Engineer: The target is an OmpH family outer membrane protein from a Deltaproteobacteria bacterium.

Target sequence: MKRYLSALITVMMFSTVFSLAHAADRTIVYLDSQRILIESAAGKEAYDKLELIKNEKQKEIDGMSQTLKMLGDEIAAKSPTMKESARQELELKYEQELRKYNRFVKDAQEDLRRSEITLIKPISEEVNVIIEEYGNKNAIDIILDRRDPGIIYTSRKLDITDAILDLFDKSHQGSKEGKK

Starting minibinder: SEREERSAELLAIAERMAREAAGNDPDDAEAQALIEALRQQSRLGAFLGGDPEDVFEIAKVQILLFRRRRRR

Co-folded model of the target and the binder:
């Protein structure tokens, strides 16, 4: 009786331990990198600055477009009755304004591209550092980006976006105050 | 969006008009420079959220002046 009971307890304990050892898991979580950029304090500030630059460029293009539209309408309306010398002068003026417009278009496209890189790249680099530190601290094996087109399904329980957002906002706020 | 689709439609029309003004010569360097300028104008206008009709009106006058230079 004693030997059977002791063997039964040993078998049950071994089975329990073996079941726990079979549950050795890899920790995989995910985040939404676009949410971190858009909803973070630093991200909101950067996108606000970019929007101001876009608005300034829009004001410049609207002014040049209005000038070109007025000159183009004048050419179209007056061309049948206009002296050749007057028409040539008006077309020369249009071409001068068009050169300014085309140069501005080219320069604005490059300036907006550089501005976006200058404003966003440092944020992404800072967020990546925070993500790595979070993964190491919490013994996470893999962190996936929800924006990755290879991801079909994720559990909501594995979403660390809000945790990374909170850490990034705290880290960035402390750095900003220290710099002042 | 409807604005982006309209912008693409108007750009395609402007590009066709520019090619026709150059006699549909695919090796015409001045026509290719004009088409690239029209694309850049359309791209900036779409990015800024401007009215695609305004960009197209400027494109039409550019093509008109291009035709006049070629006839001389």
């Amino acid at each position: 009786m004693k030997r059977y009971l002791s063997a039964l307890i040993t078998v049950m304990m071994f089975s329990t331990v073996f079941s726990l050892a079979h549950a050795a898991d890899r920790t995989i979580v995910y985040l939404d990198s676009q949410r971190i950029l858009i909803e973070s304090a630093a991200g909101k500030e950067a996108y606000d600055k970019l929007e101001l630059i876009k608005n300034e460029k829009q004001k410049e293009i609207d002014g040049m477009s209005q000038t070109l539209k007025m000159l183009g309408d004048e050419i179209a309306a007056k061309s049948p009755t206009m002296k050749e010398s007057a028409r040539q002068e008006l077309e020369l003026k249009y071409e001068q304004e068009l050169r300014k417009y085309n140069r501005f278009v080219k320069d604005a496209q490059e300036d907006l591209r550089r501005s976006e890189i200058t404003l966003i790249k440092p944020i992404s680099e800072e967020v990546n550092v925070i993500i790595e530190e979070y993964g190491n601290k919490n013994a996470i094996d893999i962190i996936l980006d929800r924006r990755d087109p290879g991801i079909i399904y994720t559990s909501r329980k594995l979403d660390i976006t809000d945790a990374i957002l909170d850490l990034f906002d705290k880290s960035h706020q402390g750095s900003k105050e220290g710099k002042k | 969006s409807e604005r982006e689709e309209r912008s693409a439609e108007l750009l395609a029309i402007a590009e066709r008009m520019a090619r026709e003004a150059a006699g549909n010569d695919p090796d015409d360097a001045e026509a290719q420079a004009l088409i690239e300028a029209l694309r850049q104008q359309s791209r900036l206008g779409a990015f800024l959220g401007g009215d695609p009709e305004d960009v197209f009106e400027i494109a039409k006058v550019q093509i008109l002046l291009f035709r006049r230079r070629r006839r001389r």

Analyst: All structures and effects here are computed, with outcomes drawn from comparing predicted interfaces rather than from measurement.

Engineer: Suppose someone changes the binder's Leu44 to Met. Would that be a predicted upgrade for binding?

Analyst: Yes, an upgrade. In the binder's second helix, Leu44 rests against the target's Val105, Ala108 and Gln109. Met keeps Val105 and Gln109, while binder Leu48 newly reaches target Ile61. Some neighboring contacts go, including binder Gln40's backbone hydrogen bond with target Gln109. The flexible, unbranched Met may let the helix settle more comfortably. This mutant becomes the running best.

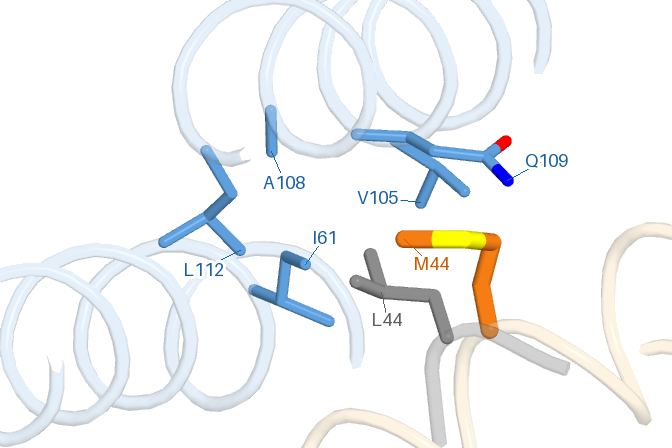
Leu44 to Met, with the old side chain gray, the new one orange, and target residues including Val105, Ala108 and Gln109 blue. Dashes in these pictures mark polar contacts in a single prediction; a bond that most other predictions lack is treated as absent in the text.

Engineer: Would swapping the running best for the Ile58 to Val mutant improve predicted binding?

Analyst: No, it's a large setback. Ile58, in the binder's third helix, nestles against the target's Ser65, Leu68 and Tyr101. Val, a carbon shorter, retains only Ser65. Losing the hydrophobic partners probably accounts for the drop, despite a new contact between binder Leu65 and target Ile75.

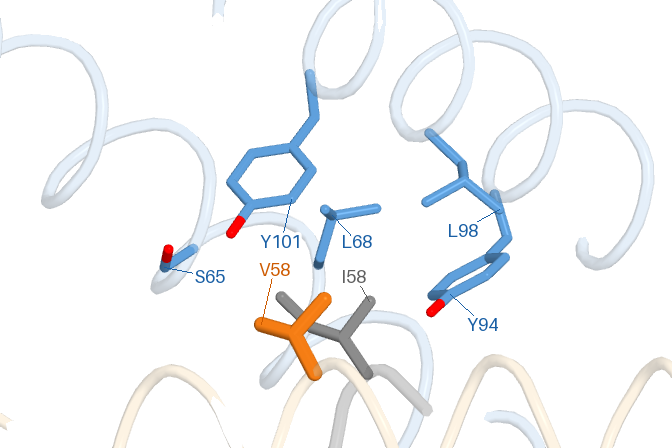
Ile58 to Val, with target Ser65, Leu68 and Tyr101.

Engineer: Does predicted binding rise after changing the binder's Gln62 to Tyr?

Analyst: No, it falls sharply. Gln62, on the third helix, lies against target Leu98. With Tyr, the prediction finds no reliable placement for the binder, so its contacts can't be read. The bulky ring may simply not fit.

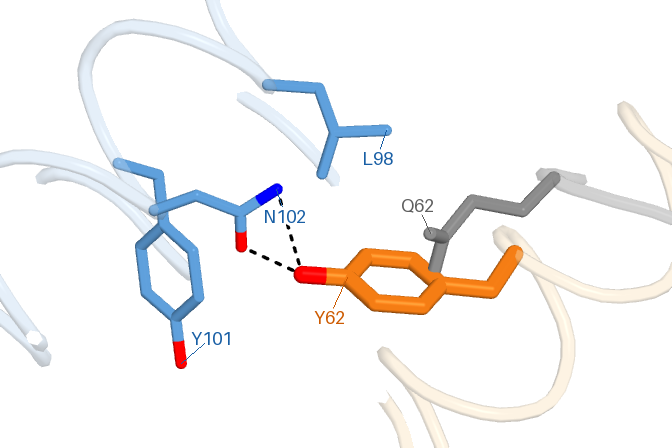
Gln62 to Tyr, with target Leu98, Tyr101 and Asn102.

Engineer: With the binder's Val61 changed to Leu, is modelled binding tightened or loosened?

Analyst: Much loosened, by the look of it. Both side chains meet target Tyr94 from the third helix. Binder Arg69 loses its salt bridge to target Glu95, while the second helix gains some contacts. Leu may nudge the binder out of position, but these shifts don't clearly explain so large a loss.

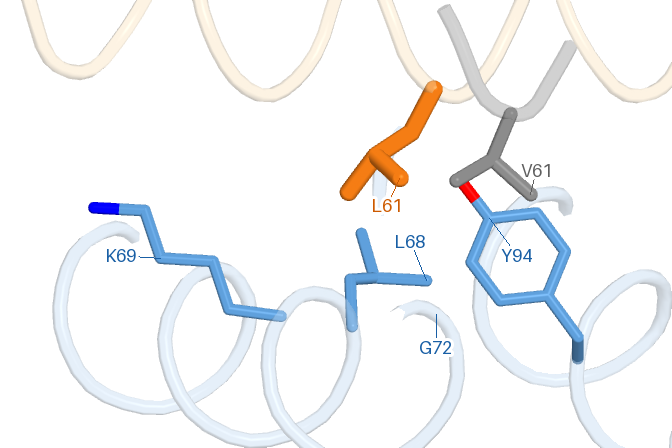
Val61 to Leu, with target Leu68, Gly72 and Tyr94.

Engineer: How's predicted binding affected by changing the binder's Arg68 to Pro?

Analyst: It isn't, really. Late in the third helix, Arg68 forms a salt bridge with target Glu91 but also sits near the positive target Arg87. Pro makes no lasting contact, and binder Gln41 loses its hydrogen bond to target Asn102. Losing attraction and repulsion together may roughly cancel. The running best keeps Arg.

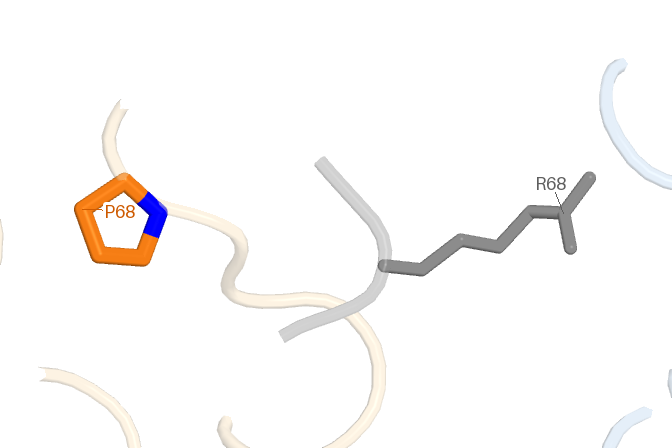
Arg68 to Pro, with the old binder laid onto the new pose and no target residue near enough to draw.

Engineer: Suppose the binder's Gln62 becomes Asn. Is that an expected upgrade?

Analyst: No, a large downgrade. The shorter Asn hydrogen-bonds to target Tyr94 but gives up Gln's contact with target Leu98. Taken with the Tyr result, this suggests the site needs enough length to reach Leu98 without much bulk.

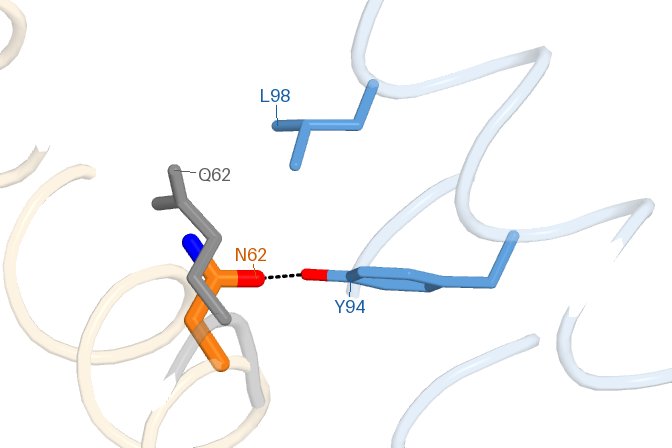
Gln62 to Asn, with target Tyr94 and Leu98.

Engineer: Would changing the binder's Ile58 to Leu improve on the running best in the predictions?

Analyst: No, it's a setback, though milder than Val. Leu holds the target's Leu68 and Tyr101 but misses Ser65. Binder Met44 gains contacts, while binder Phe47, Leu48 and Leu65 each lose some hold. Ile and Leu are the same size, so Ile's branching probably matches this patch better.

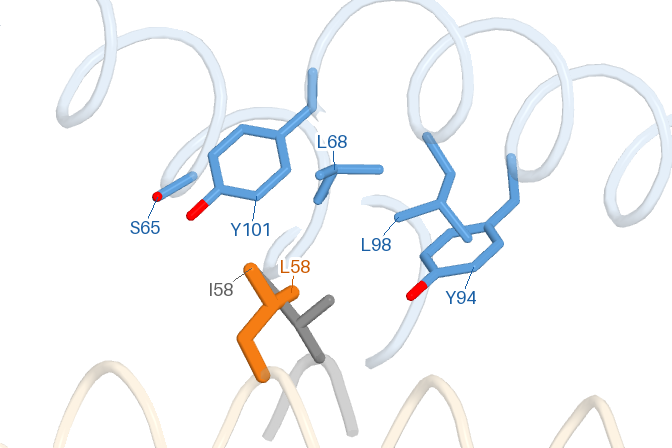
Ile58 to Leu, with target Ser65, Leu68 and Tyr101.

Engineer: Tell me whether computed binding rises after changing the binder's Leu65 to Ile.

Analyst: Yes, it rises. On the third helix, Leu65 touches the target's Glu91, Tyr94 and Glu95, and Ile keeps Glu91 and Tyr94. Binder Arg69 adds a salt bridge to target Glu91, and binder Gln41 settles against target Asn102, although binder Phe47 loses a backbone hydrogen bond with target Lys54. Ile may cover the tyrosine ring while leaving Arg69 better access to the glutamates. It joins Met44 in the running best.

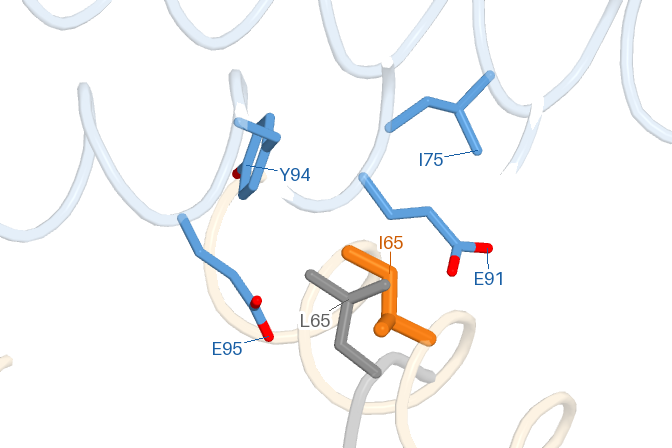
Leu65 to Ile, with target Glu91, Tyr94 and Glu95.

Engineer: With the binder's Arg69 changed to Gln, does the predicted grip tighten or loosen?

Analyst: Seemingly neither. Arg69, at the end of the third helix, forms salt bridges with target Glu91 and Glu95, which neutral Gln only grazes. Such pairs often contribute little when water competes for them, which may apply here. It also casts doubt on the new bridge as the reason Ile65 helps. Arg stays.

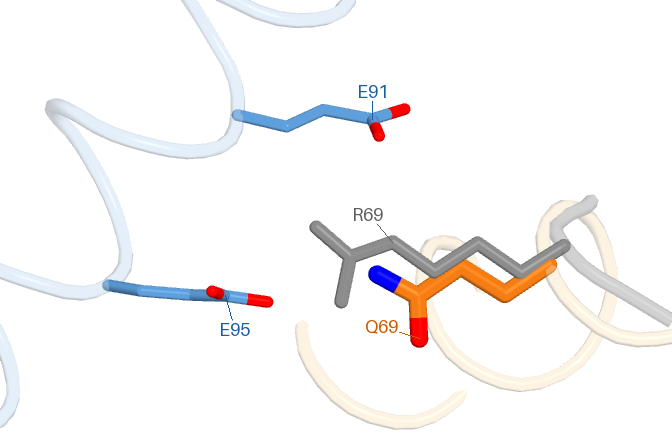
Arg69 to Gln, with target Glu91 and Glu95.

Engineer: How does changing the binder's Gly50 to Leu affect modelled binding?

Analyst: Positively. Gly50, in the loop between the second and third helices, has no side chain and just brushes target Gln58. Leu reaches target Ile61. Binder Leu48 also gains a backbone hydrogen bond with Gln58 and contact with the target's Val105 and Ala108. The likely benefit is more buried hydrophobic surface and a better-seated neighbor. Leu50 is carried forward with Met44 and Ile65.

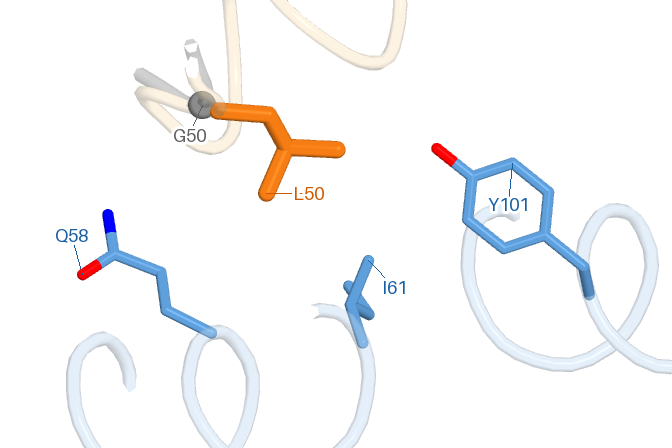
Gly50 to Leu, with target Gln58, Ile61 and Tyr101.

Engineer: Suppose someone changes the binder's Arg72 to His. Would the predictions call that an upgrade?

Analyst: No, more of a wash. This last residue of the binder pairs with target Glu84 but lies near the like-charged target Arg87. His engages neither consistently. As at binder position 68, a favorable and an unfavorable interaction may be leaving together. The change isn't kept.

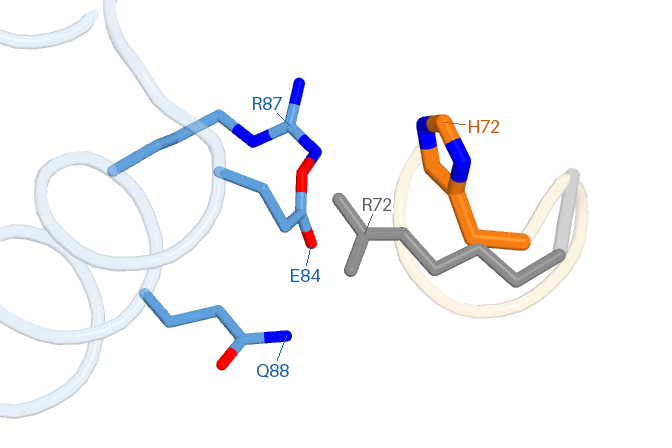
Arg72 to His, with target Glu84, Arg87 and Gln88.

Engineer: Would trading the running best for the Arg3 to Gln mutant improve expected binding?

Analyst: No, it's a lateral change. Position 3 is in the binder's first helix, and neither side chain stays in contact with the target, so there is presumably little to gain or lose. Arg3 remains.

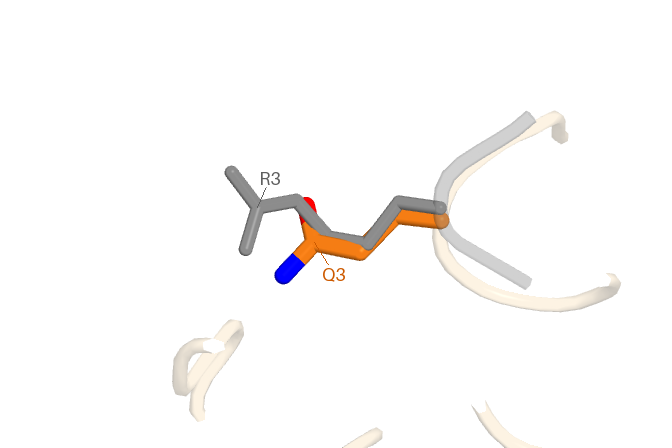
Arg3 to Gln, with no target residue close enough to show.

Engineer: Does predicted binding rise once the binder's Arg68 is changed to Asn?

Analyst: No, it stays flat. Asn replaces the salt bridge to target Glu91 with hydrogen bonds to Glu91 and target Ser79, and still touches target Arg87 without the repulsion. Binder Arg69 also loses its bridge to Glu91. With Arg, Pro and Asn all faring similarly, the position seems permissive, and Arg stays.

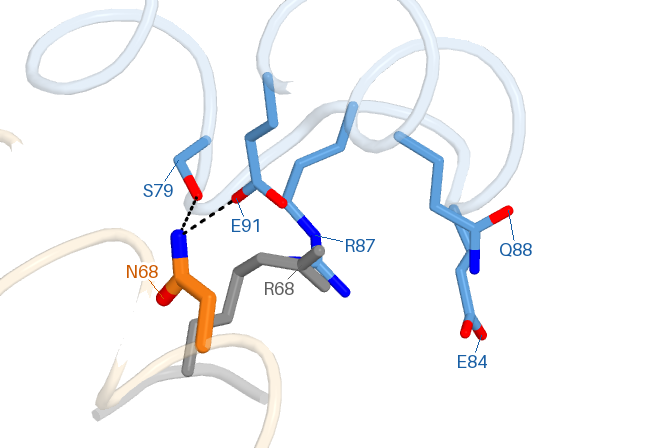
Arg68 to Asn, with target Ser79, Arg87 and Glu91.

Engineer: With the binder's Arg69 changed to Asn, is computed binding tighter or looser?

Analyst: Neither, it appears. The salt bridges to target Glu91 and Glu95 disappear, and Asn only skims Glu91. That agrees with the Gln result and suggests these bridges are dispensable. The running best is unchanged.

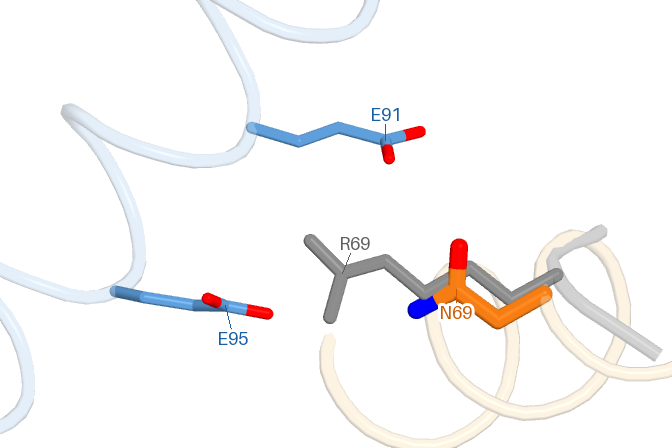
Arg69 to Asn, with target Glu91 and Glu95.

Engineer: How's predicted binding affected by changing the binder's Val61 to Gln?

Analyst: Hardly at all. Val61 now lies against the target's Gly72 and Tyr94, and Gln keeps both, though binder Gln41 sits less snugly on target Asn102. Evidently a longer, polar side chain can be accommodated here. With no gain, Val stays.

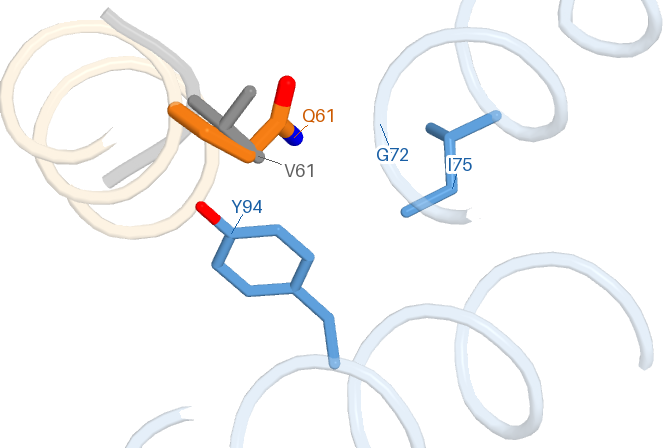
Val61 to Gln, with target Gly72, Ile75 and Tyr94.

Engineer: Suppose the binder's Val61 becomes Leu, now with Ile65 and Leu50 in place. Would that be a predicted upgrade?

Analyst: No, again a large downgrade. Leu keeps target Gly72 and Tyr94, and binder Arg68 even escapes the repulsion from target Arg87, so the contacts don't explain it. Since Gln is tolerated, length alone is an unlikely cause. Leu's forked end may fit poorly where the slimmer Gln can bend aside.

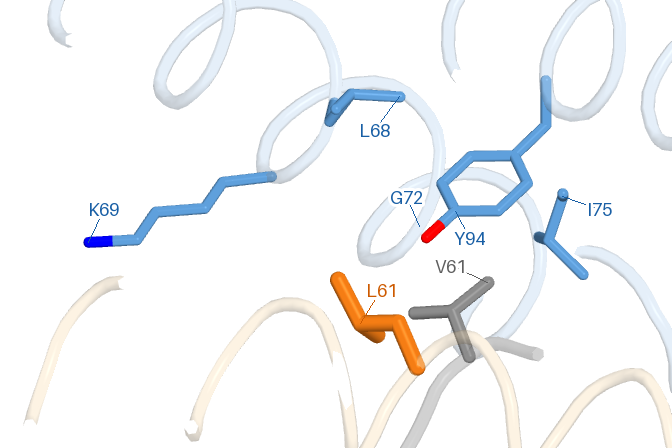
Val61 to Leu in the updated binder, with target Gly72, Ile75 and Tyr94.

Engineer: Which design comes out best overall?

Analyst: The one combining Leu44 to Met, Leu65 to Ile and Gly50 to Leu. It is predicted to bind far better than the start, with a confidently modelled interface.

Final sequence: SEREERSAELLAIAERMAREAAGNDPDDAEAQALIEALRQQSRMGAFLGLDPEDVFEIAKVQILIFRRRRRR

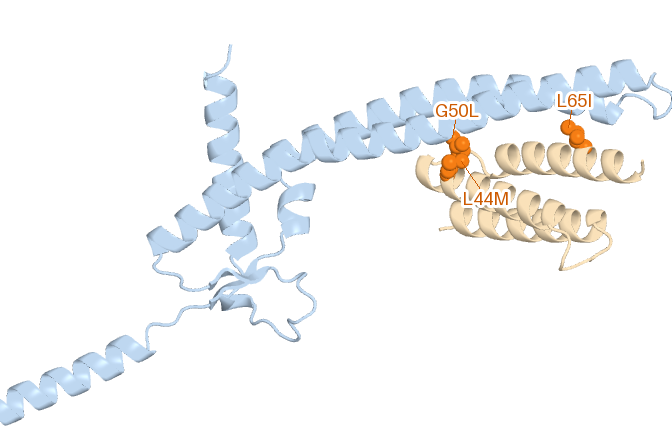
The final complex, with the target pale blue, the binder pale orange, and side chains that differ from the start as orange spheres.

Engineer: What does this target want from a binder?

Analyst: The predictions favor closely fitted, mostly hydrophobic contact along its helices. On the binder's third helix, that means Ile58 against target Leu68 and Tyr101, Gln62 reaching target Leu98, and Ile65 against target Tyr94. Binder position 61, facing target Gly72 and Tyr94, accepts Val or Gln. Farther along the site, they favor a flexible Met44 beside target Val105 and Gln109, and a hydrophobic Leu50 in the loop to cover target Ile61.

The changes to avoid in the binder are Val or Leu at 58, Leu at 61, and Tyr or Asn at 62, so even conservative swaps can be costly. The binder's arginines at 68, 69 and 72 each tolerate replacement, which suggests that predicted binding depends more on side-chain shape at the center than on salt bridges at the edge.